Side-chain edits in an antibody Fv modelled against a DUF4404 family protein

The starting design is an antibody Fv that rests its heavy-chain loops against a largely helical surface of a DUF4404 family protein from Actinomadura geliboluensis. All structures and binding outcomes described here come from computation rather than experiment.

Target: MVENFNFHGQTTFINRPVDTVIQDFQNTHSALAGQEHLAELLRLVLSSADLPDEDKEEAANVIQGVAVDLDRAEPDQAAAKTKLEMLRTGLAQAADIAGPASTILASILGALGA

Starting design: VH: QVQLQESGPGLVKPSETLSLTCTVSGGSVSSGFFSWGWIRQPPGKGLEWIGSIFSGEEPNYNPSLKSRVTISVDTSKNQFSLKMNSMTAADTAVYYCARGKYYIDPKTGELTGVYFQYWGQGTLVTVSS VL: QSALTQPPSVSGAPGQRVAISCTGSSANIGAGNAVHWYQQLPRTAPKLLIYGNSNRPSGVPDRFSGSQSGTSASLVITGLQPEDEADYFCQSSEDGIKIKVFGTGTKVTVL

Computed backbone of the complex, before any changes:
């Protein structure tokens, strides 16, 4: 089943087991170089105690968008970088994950600019 | 469900400072994924954006109002606030607080806007001696 | 700062089609910035009707549709109902997405 939800605030990630969501993400993006960093970030987001459910869903959607941008036949690095900056700003207020998330985001951004 | 409630004086004298507060419930004002905005509407007229803030960021203001507007966030009370100096009769309006959300263009992947999902009920502020 | 220009009013009979234009410039809609639409019933707060040019939030009937071309946008209401009598505002952005700009507003009257 392809993902066919709209972006009207339907919950797609937070009502599913985290390990299942991560496995589905990794299967979908198995050929994407560096997808393990996005999967790690997705796990941090979904497991956070400090992020409210609506913030988790928004962050997860943005992470998926990064993967889609980078997994295109011609990767859209500009679009991906825009979304990565949204994540940097949006996750900075979640005390339990802000440090680890910043480290992962820096690694992803470095790989894009290296 | 996120709800927003404006509070503050309904009457302000000319040249004085308006101070309004928006109390957020069912969500957190400290969320980094949503913006917190103030919009006003003079009686019988249209909507005018005053300014918005993402928590932890510098606010953005309507350039025509920027010199006399301050928006701030109080995470301890789950509130955000508007101060507007040097009020005149032209500032008489219904003042709304609202929560904004990014829009990403699915064709280009770029941020192309912010739209206001949830609005307070509004509070009338009259500027009169 | 400029506003987006809308007709002051439009009207239609029940069941008819009405369209509301939202005219911007190269600084806003023409820069590729999305258009959002709000419905404001008498003496109530605005309510999100359309976002991102053409997307309907949950609960908005499909008789409301939005489109964008060039420096302008349009909201179309088909099958006009008496409860659609309201003010309608478009909104976009300038200076990237930092500055929000509303339209002048359109009163829809159902005859």
């Amino acid at each position: 089943m392809v993902e066919n939800f709209n972006f009207h605030g339907q919950t797609t990630f937070i009502n599913r087991p985290v390990d299942t969501v991560i496995q589905d993400f990794q299967n979908t993006h198995s050929a994407l170089a560096g997808q393990e960093h996005l999967a790690e970030l997705l796990r941090l987001v979904l497991s956070s105690a400090d992020l409210p459910d609506e913030d988790k869903e928004e962050a997860a959607n943005v992470i998926q968008g990064v993967a889609v941008d980078l997994d295109r036949a011609e990767p859209d690095q500009a679009a991906a970088k825009t979304k990565l900056e949204m994540l940097r700003t949006g996750l900075a207020q979640a005390a339990d994950i802000a440090g680890p998330a910043s480290t992962i985001l820096a690694s992803i951004l470095g790989a894009l600019g290296a | 469900q996120v709800q927003l409630q404006e509070s503050g004086p309904g009457l302000v004298k000319p040249s004085e400072t308006l101070s309004l507060t928006c109390t957020v419930s069912g969500g957190s004002v400290s969320s980094g994924f949503f913006s917190w905005g103030w919009i006003r509407q003079p009686p019988g007229k249209g909507l005018e954006w005053i300014g918005s803030i993402f928590s932890g960021e510098e606010p953005n203001y309507n350039p025509s109002l920027k010199s006399r507007v301050t928006i701030s966030v109080d995470t301890s009370k789950n509130q955000f606030s508007l101060k507007m100096n040097s009020m005149t009769a032209a500032d008489t309006a219904v003042y709304y607080c609202a929560r904004g959300k990014y829009y990403i263009d699915p064709k280009t992947g770029e941020l192309t806007g912010v739209y206001f999902q949830y609005w307070g009920q509004g509070t009338l502020v009259t500027v009169s001696s | 700062q400029s506003a987006l220009t809308q007709p002051p009013s439009v009207s239609g009979a029940p069941g008819q089609r009405v369209a509301i234009s939202c005219t911007g410039s190269s600084a806003n809609i023409g820069a590729g910035n999305a258009v959002h639409w709000y419905q404001q019933l008498p003496r109530t707060a605005p309510k999100l009707l359309i976002y991102g040019n053409s997307n309907r939030p949950s609960g908005v009937p499909d008789r409301f549709s939005g489109s964008q071309s060039g420096t302008s946008a349009s909201l179309v209401i088909t099958g006009l109902q008496p409860e659609d009598e309201a003010d309608y505002f478009c909104q976009s952005s300038e200076d990237g997405i930092k500055i929000k700009v509303f339209g002048t507003g359109t009163k829809v009257t159902v005859l």

Binder residues carry H: or L: for the heavy or light chain, target residues have no prefix, and numbering is sequential along each chain. In CDR-H1, H:F33 lies among D55, E58, A59, L87, G90 and L91, while H:S31 hydrogen-bonds to D55 and H:F34 leans on E54. In CDR-H3, H:R99 and H:K101 form salt bridges with E54 and E58, respectively, and later residues cover T82, K83 and M86. H:E57 meets T89, and framework residue L:Y51 meets H8.

The first variant combines H:S31L, H:G32H, H:F34P and H:Y102P, replacing contacts with D55, the G90 region, E54 and M86, respectively. Computed binding goes down sharply, and no reliable pose emerges. The lost hydroxyl, added bulk and two backbone-constraining prolines could each contribute.

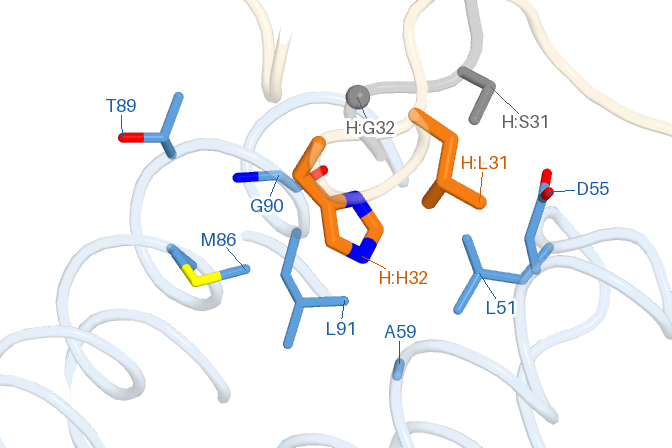
H:S31L and H:G32H near D55, T89 and G90, with old side chains gray, new ones orange and target residues blue. These views use one predicted model apiece and draw its polar contacts as dashes; only those that persist from model to model count as bonds in the text.

H:S55V in CDR-H2 and L:R56Q in CDR-L2 change two residues without stable target contacts. The pair outperforms the start in silico and becomes the running best. The pose shifts and H:V55 grazes T89, while L:Q56 stays unengaged, so the benefit may lie in how the Fv is seated.

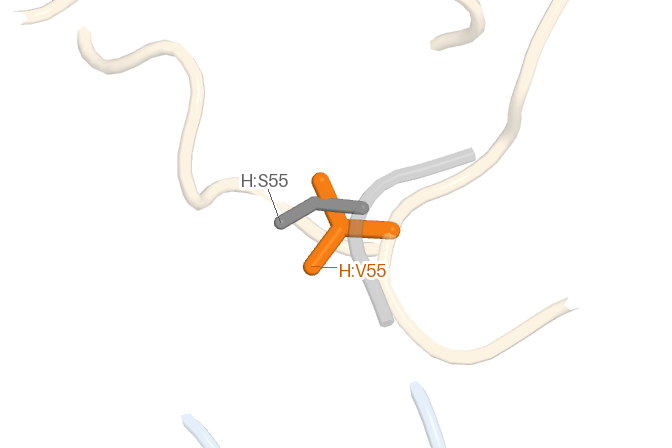
H:S55V, with the old binder laid onto the new pose and no target residue near enough to draw.

H:S30N alters a serine that brushes Q93, and L:S58N one with no lasting contact. Predicted affinity is essentially unchanged, and neither edit is kept. The asparagines behave like the serines, suggesting tolerant peripheral sites.

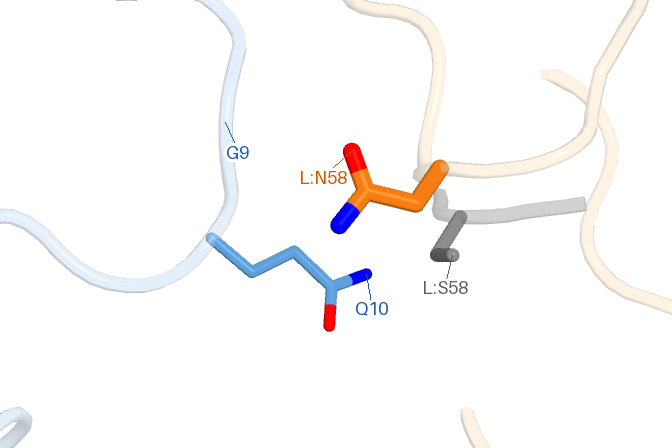
L:S58N with target G9 and Q10.

H:G32T and H:F33S replace the glycine beside G90 and the ring lying against A59, L87 and L91. This is a far poorer predicted binder, with no dependable placement. Serine probably cannot fill the ring's partly hydrophobic site, although threonine may also crowd the loop.

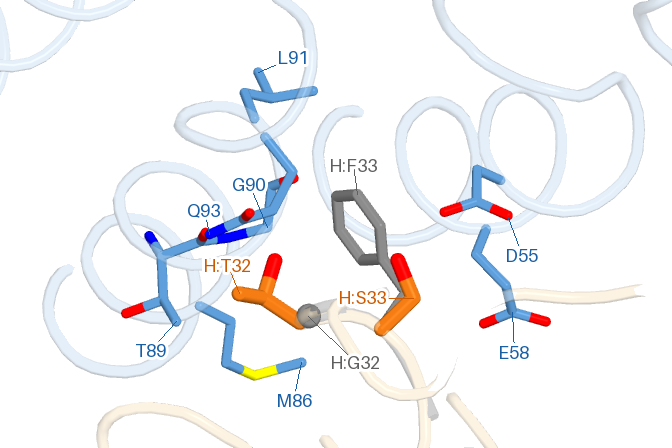
H:F33S and H:G32T laid onto the earlier pose, near D55, E58, G90 and L91.

H:L111F enlarges a residue now only skimming M86, and L:S58W an unengaged one. Computed binding holds level, so the running best stands. H:F111 lies against T82, K83 and M86, L:W58 brushes F5, N6, F7 and Q10, and H:F33 gains M86. These additions may be offset as H:E110 approaches the like-charged D76 and H:F34 leaves E58.

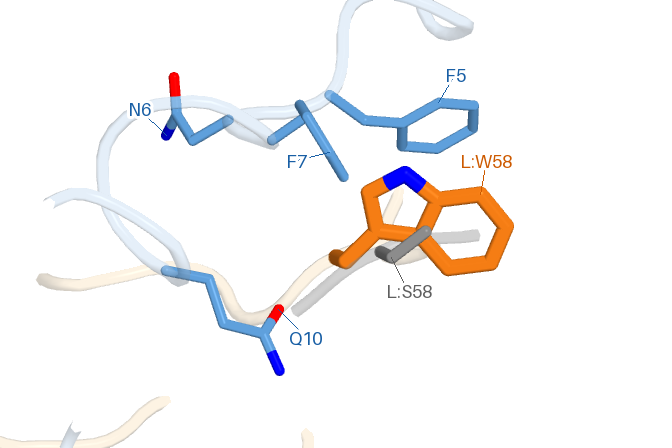
L:S58W with target F5, N6, F7 and Q10.

In CDR-H3, H:I104Y replaces a side chain resting on V62 and K83, and H:G109L a glycine whose backbone hydrogen-bonds to K83. Predicted affinity is lower. In a shifted pose, H:Y104 meets M86 instead, while H:L109 keeps the backbone bond and reaches G65 and V68. The larger residues seem to fit less well despite their new partners.

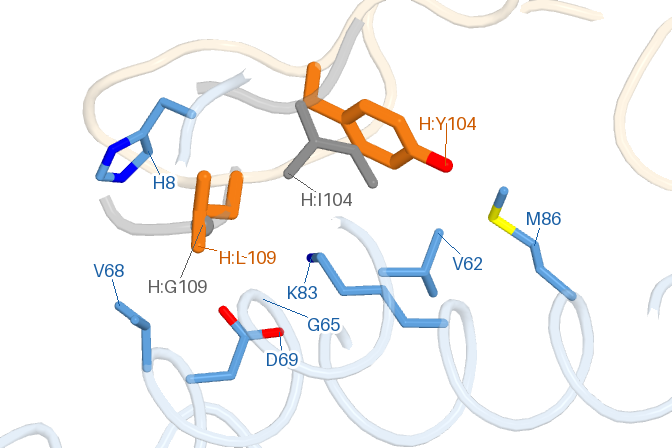
H:G109L and H:I104Y near V62, G65, V68, K83 and M86.

H:F34V removes a ring lying on E54 and E58, and H:K107H a lysine that grazes V68. The variant underperforms in silico by a wide margin. H:V34 has no stable contact, H:H107 still grazes V68, and H:E110 nears D76. Losing the ring is a plausible cause, though it is not isolated.

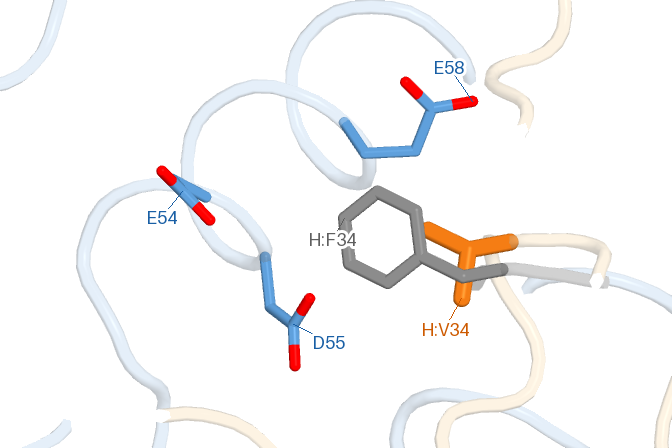
H:F34V with target E54, D55 and E58.

H:S31K replaces the hydrogen-bond partner of D55, alongside L:Y51L at a tyrosine now lightly touching Q10. Computed binding goes down steeply. H:K31 forms a salt bridge with D55 and reaches Q93, but L:L51 disengages and H:F34 loses E58. The new charge pair apparently cannot make up for the changes around it.

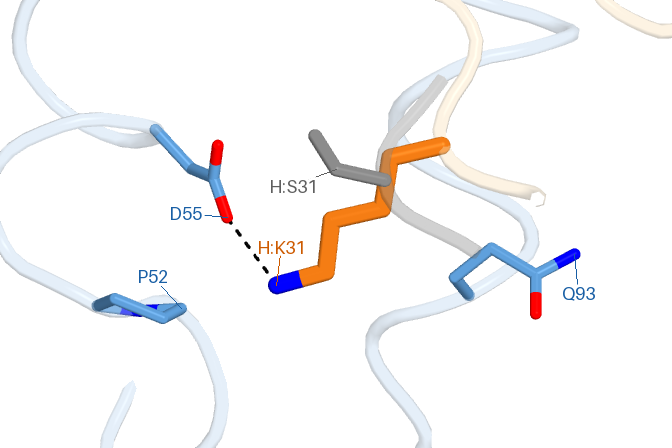
H:S31K with target P52, D55 and Q93.

H:P106Y and H:Y118F alter residues in glancing contact with Q64 and E54, respectively. The result is a comparable predicted binder and is not retained. H:Y106 brushes F5 and N6, and H:F118 stays by E54, contacts probably too slight to matter.

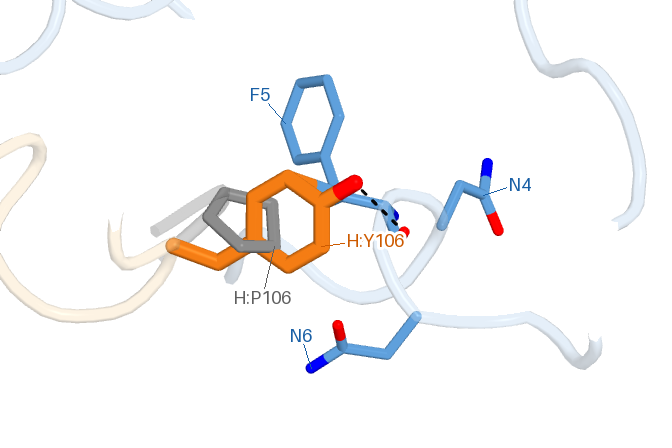
H:P106Y with target N4, F5 and N6.

H:Y102L changes a ring resting on M86, and H:Q117K a glutamine at the edge of E54. Predicted affinity stays about level, leaving the running best in place. Leucine still covers M86, suggesting that the ring is dispensable, while the lysine only brushes E54 without forming a salt bridge.

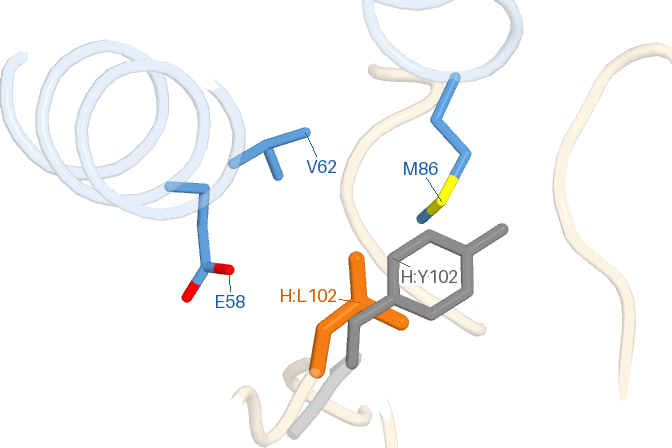
H:Y102L with target E58, V62 and M86.

H:G32F, H:I104T, H:T108I and L:Y51N come together. The original residues respectively skim G90, rest on V62 and K83, make a backbone hydrogen bond to R72, and graze Q10. Predicted affinity is much lower, and the complex cannot be placed reliably. Crowding near G90 and reduced hydrophobic contact at V62 are possible causes that cannot be separated from the other edits.

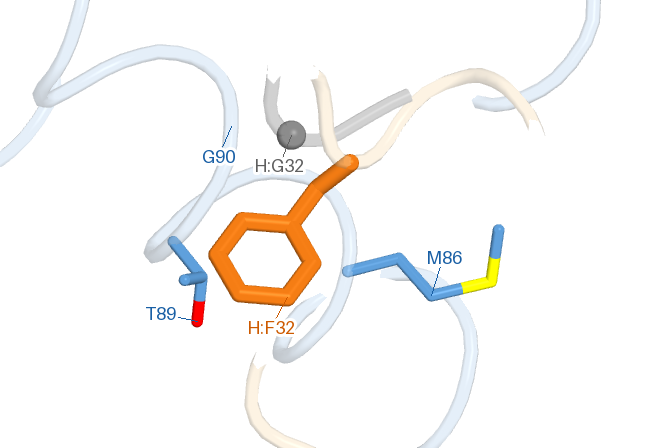
H:G32F with target M86, T89 and G90.

H:F33L trims the side chain that reaches L87 and L91, while H:L111S shortens one that skims M86. The variant underperforms in silico. The pose moves, H:S111 disengages and H:Y118 settles on E54. H:L33 retains D55, E58, A59 and G90 but loses L87 and L91, so leucine appears to fill only part of the site.

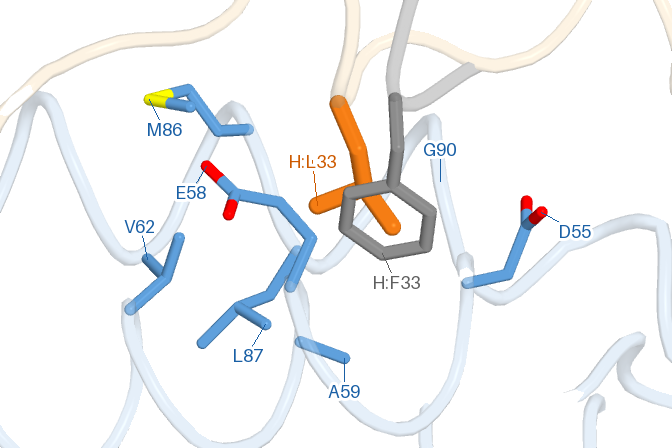
H:F33L near D55, E58, A59, L87 and G90.

H:F34Y adds a hydroxyl to the ring on E54 and E58, paired with H:Y102L at the M86 contact. Computed binding is about the same, and neither edit carries forward. In a shifted pose, H:Y34 lies on D55 and E58 and hydrogen-bonds to D55, H:L102 keeps M86, and H:K101 gains a salt bridge with E54. Either aromatic residue seems able to cover this acidic patch.

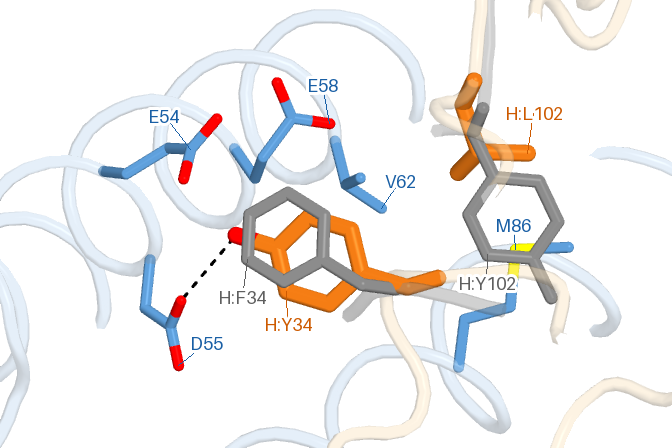
H:F34Y and H:Y102L near E54, D55, E58 and M86.

H:Y102R, again at the M86 contact, comes with L:Q56R, L:S93D and L:K100G at positions lacking stable contacts. Computed binding goes up, and all four enter the running best, restoring the original L:R56. H:R102 lies on M86, presumably through its aliphatic stem, and the edited light-chain residues remain unengaged. Positive charge may suit this acidic face, but the contacts do not explain the gain.

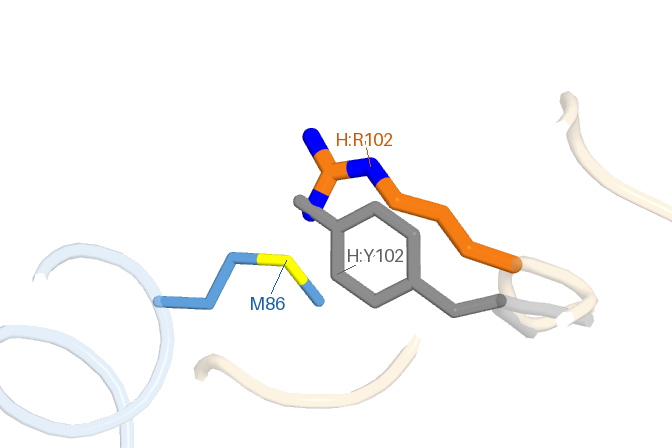
H:Y102R with target M86.

H:F33A removes the ring spanning A59, L87 and L91, and L:Y51T replaces a tyrosine once more resting on H8. The variant is a much poorer predicted binder and has no trustworthy pose. Alanine likely leaves the ring's site mostly empty, though the framework edit may also hurt.

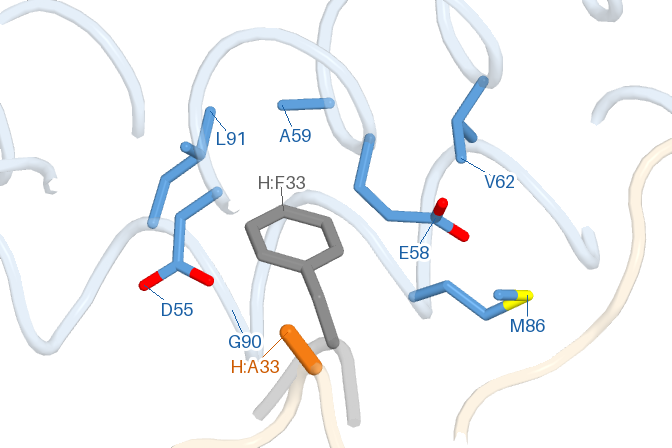
H:F33A near D55, E58, A59, G90 and L91.

H:F33V changes the same ring, while L:N55S replaces an asparagine that lies against H8 and hydrogen-bonds to it. Predicted affinity is far lower, and the binding geometry is uncertain. Valine is hydrophobic but probably too short for the site, and disturbing the H8 contact could add to the cost.

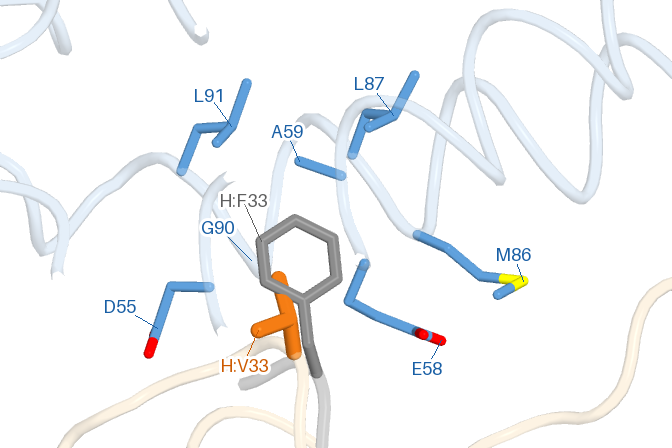
H:F33V near D55, E58, A59, L87 and L91.

H:K107R alters the lysine grazing V68, and L:S58A a serine without a stable partner. This better predicted binder becomes the running best. H:R107 lightly touches E3 as well as V68, while L:A58 stays unengaged. Attraction to E3 may help, but the contact is slight and neither edit is tested alone.

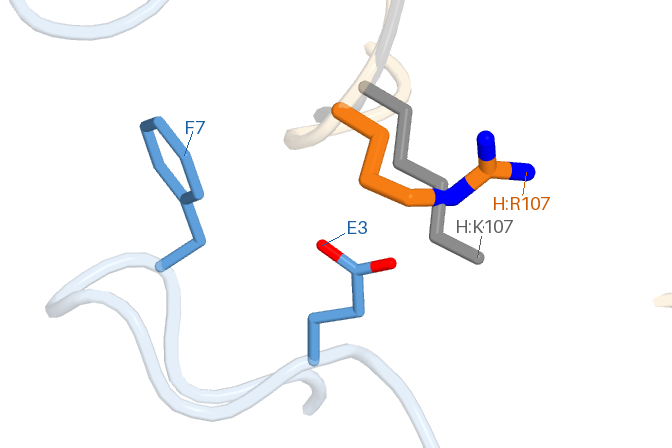
H:K107R with target E3 and F7.

The overall best design carries H:S55V, H:Y102R, H:K107R, L:S58A, L:S93D and L:K100G. It far outperforms the start in silico, and its interface is modelled with confidence.

Final design: VH: QVQLQESGPGLVKPSETLSLTCTVSGGSVSSGFFSWGWIRQPPGKGLEWIGSIFVGEEPNYNPSLKSRVTISVDTSKNQFSLKMNSMTAADTAVYYCARGKRYIDPRTGELTGVYFQYWGQGTLVTVSS VL: QSALTQPPSVSGAPGQRVAISCTGSSANIGAGNAVHWYQQLPRTAPKLLIYGNSNRPAGVPDRFSGSQSGTSASLVITGLQPEDEADYFCQSDEDGIKIGVFGTGTKVTVL

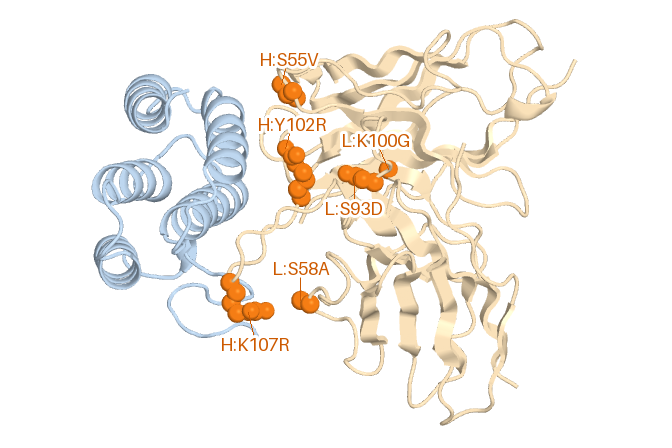
The final complex, with the target pale blue, the binder pale orange and side chains that differ from the start as orange spheres.

For this target, the predictions favor phenylalanine at H:33, reaching L87 and L91, and phenylalanine or tyrosine at H:34 over the acidic patch. The best design retains the basic H:R99 and H:K101 against E54 and E58, and H:E57 against T89, although these are never varied. It also keeps the small polar H:S31 at D55, the aliphatic H:I104 on V62 and K83, and backbone hydrogen bonds from H:T108 to R72 and H:G109 to K83. Around M86, side chains with substantial nonpolar surface are accepted: tyrosine, leucine or arginine at H:102, and leucine or phenylalanine at H:111.

The predictions disfavor shrinking H:F33 or H:F34, enlarging H:G32, and replacing H:S31, H:I104 or L:Y51, with the caution that each is seen only alongside other edits. They favor preserving this core and varying its edges, since extra contacts, even a salt bridge, do not by themselves raise predicted affinity.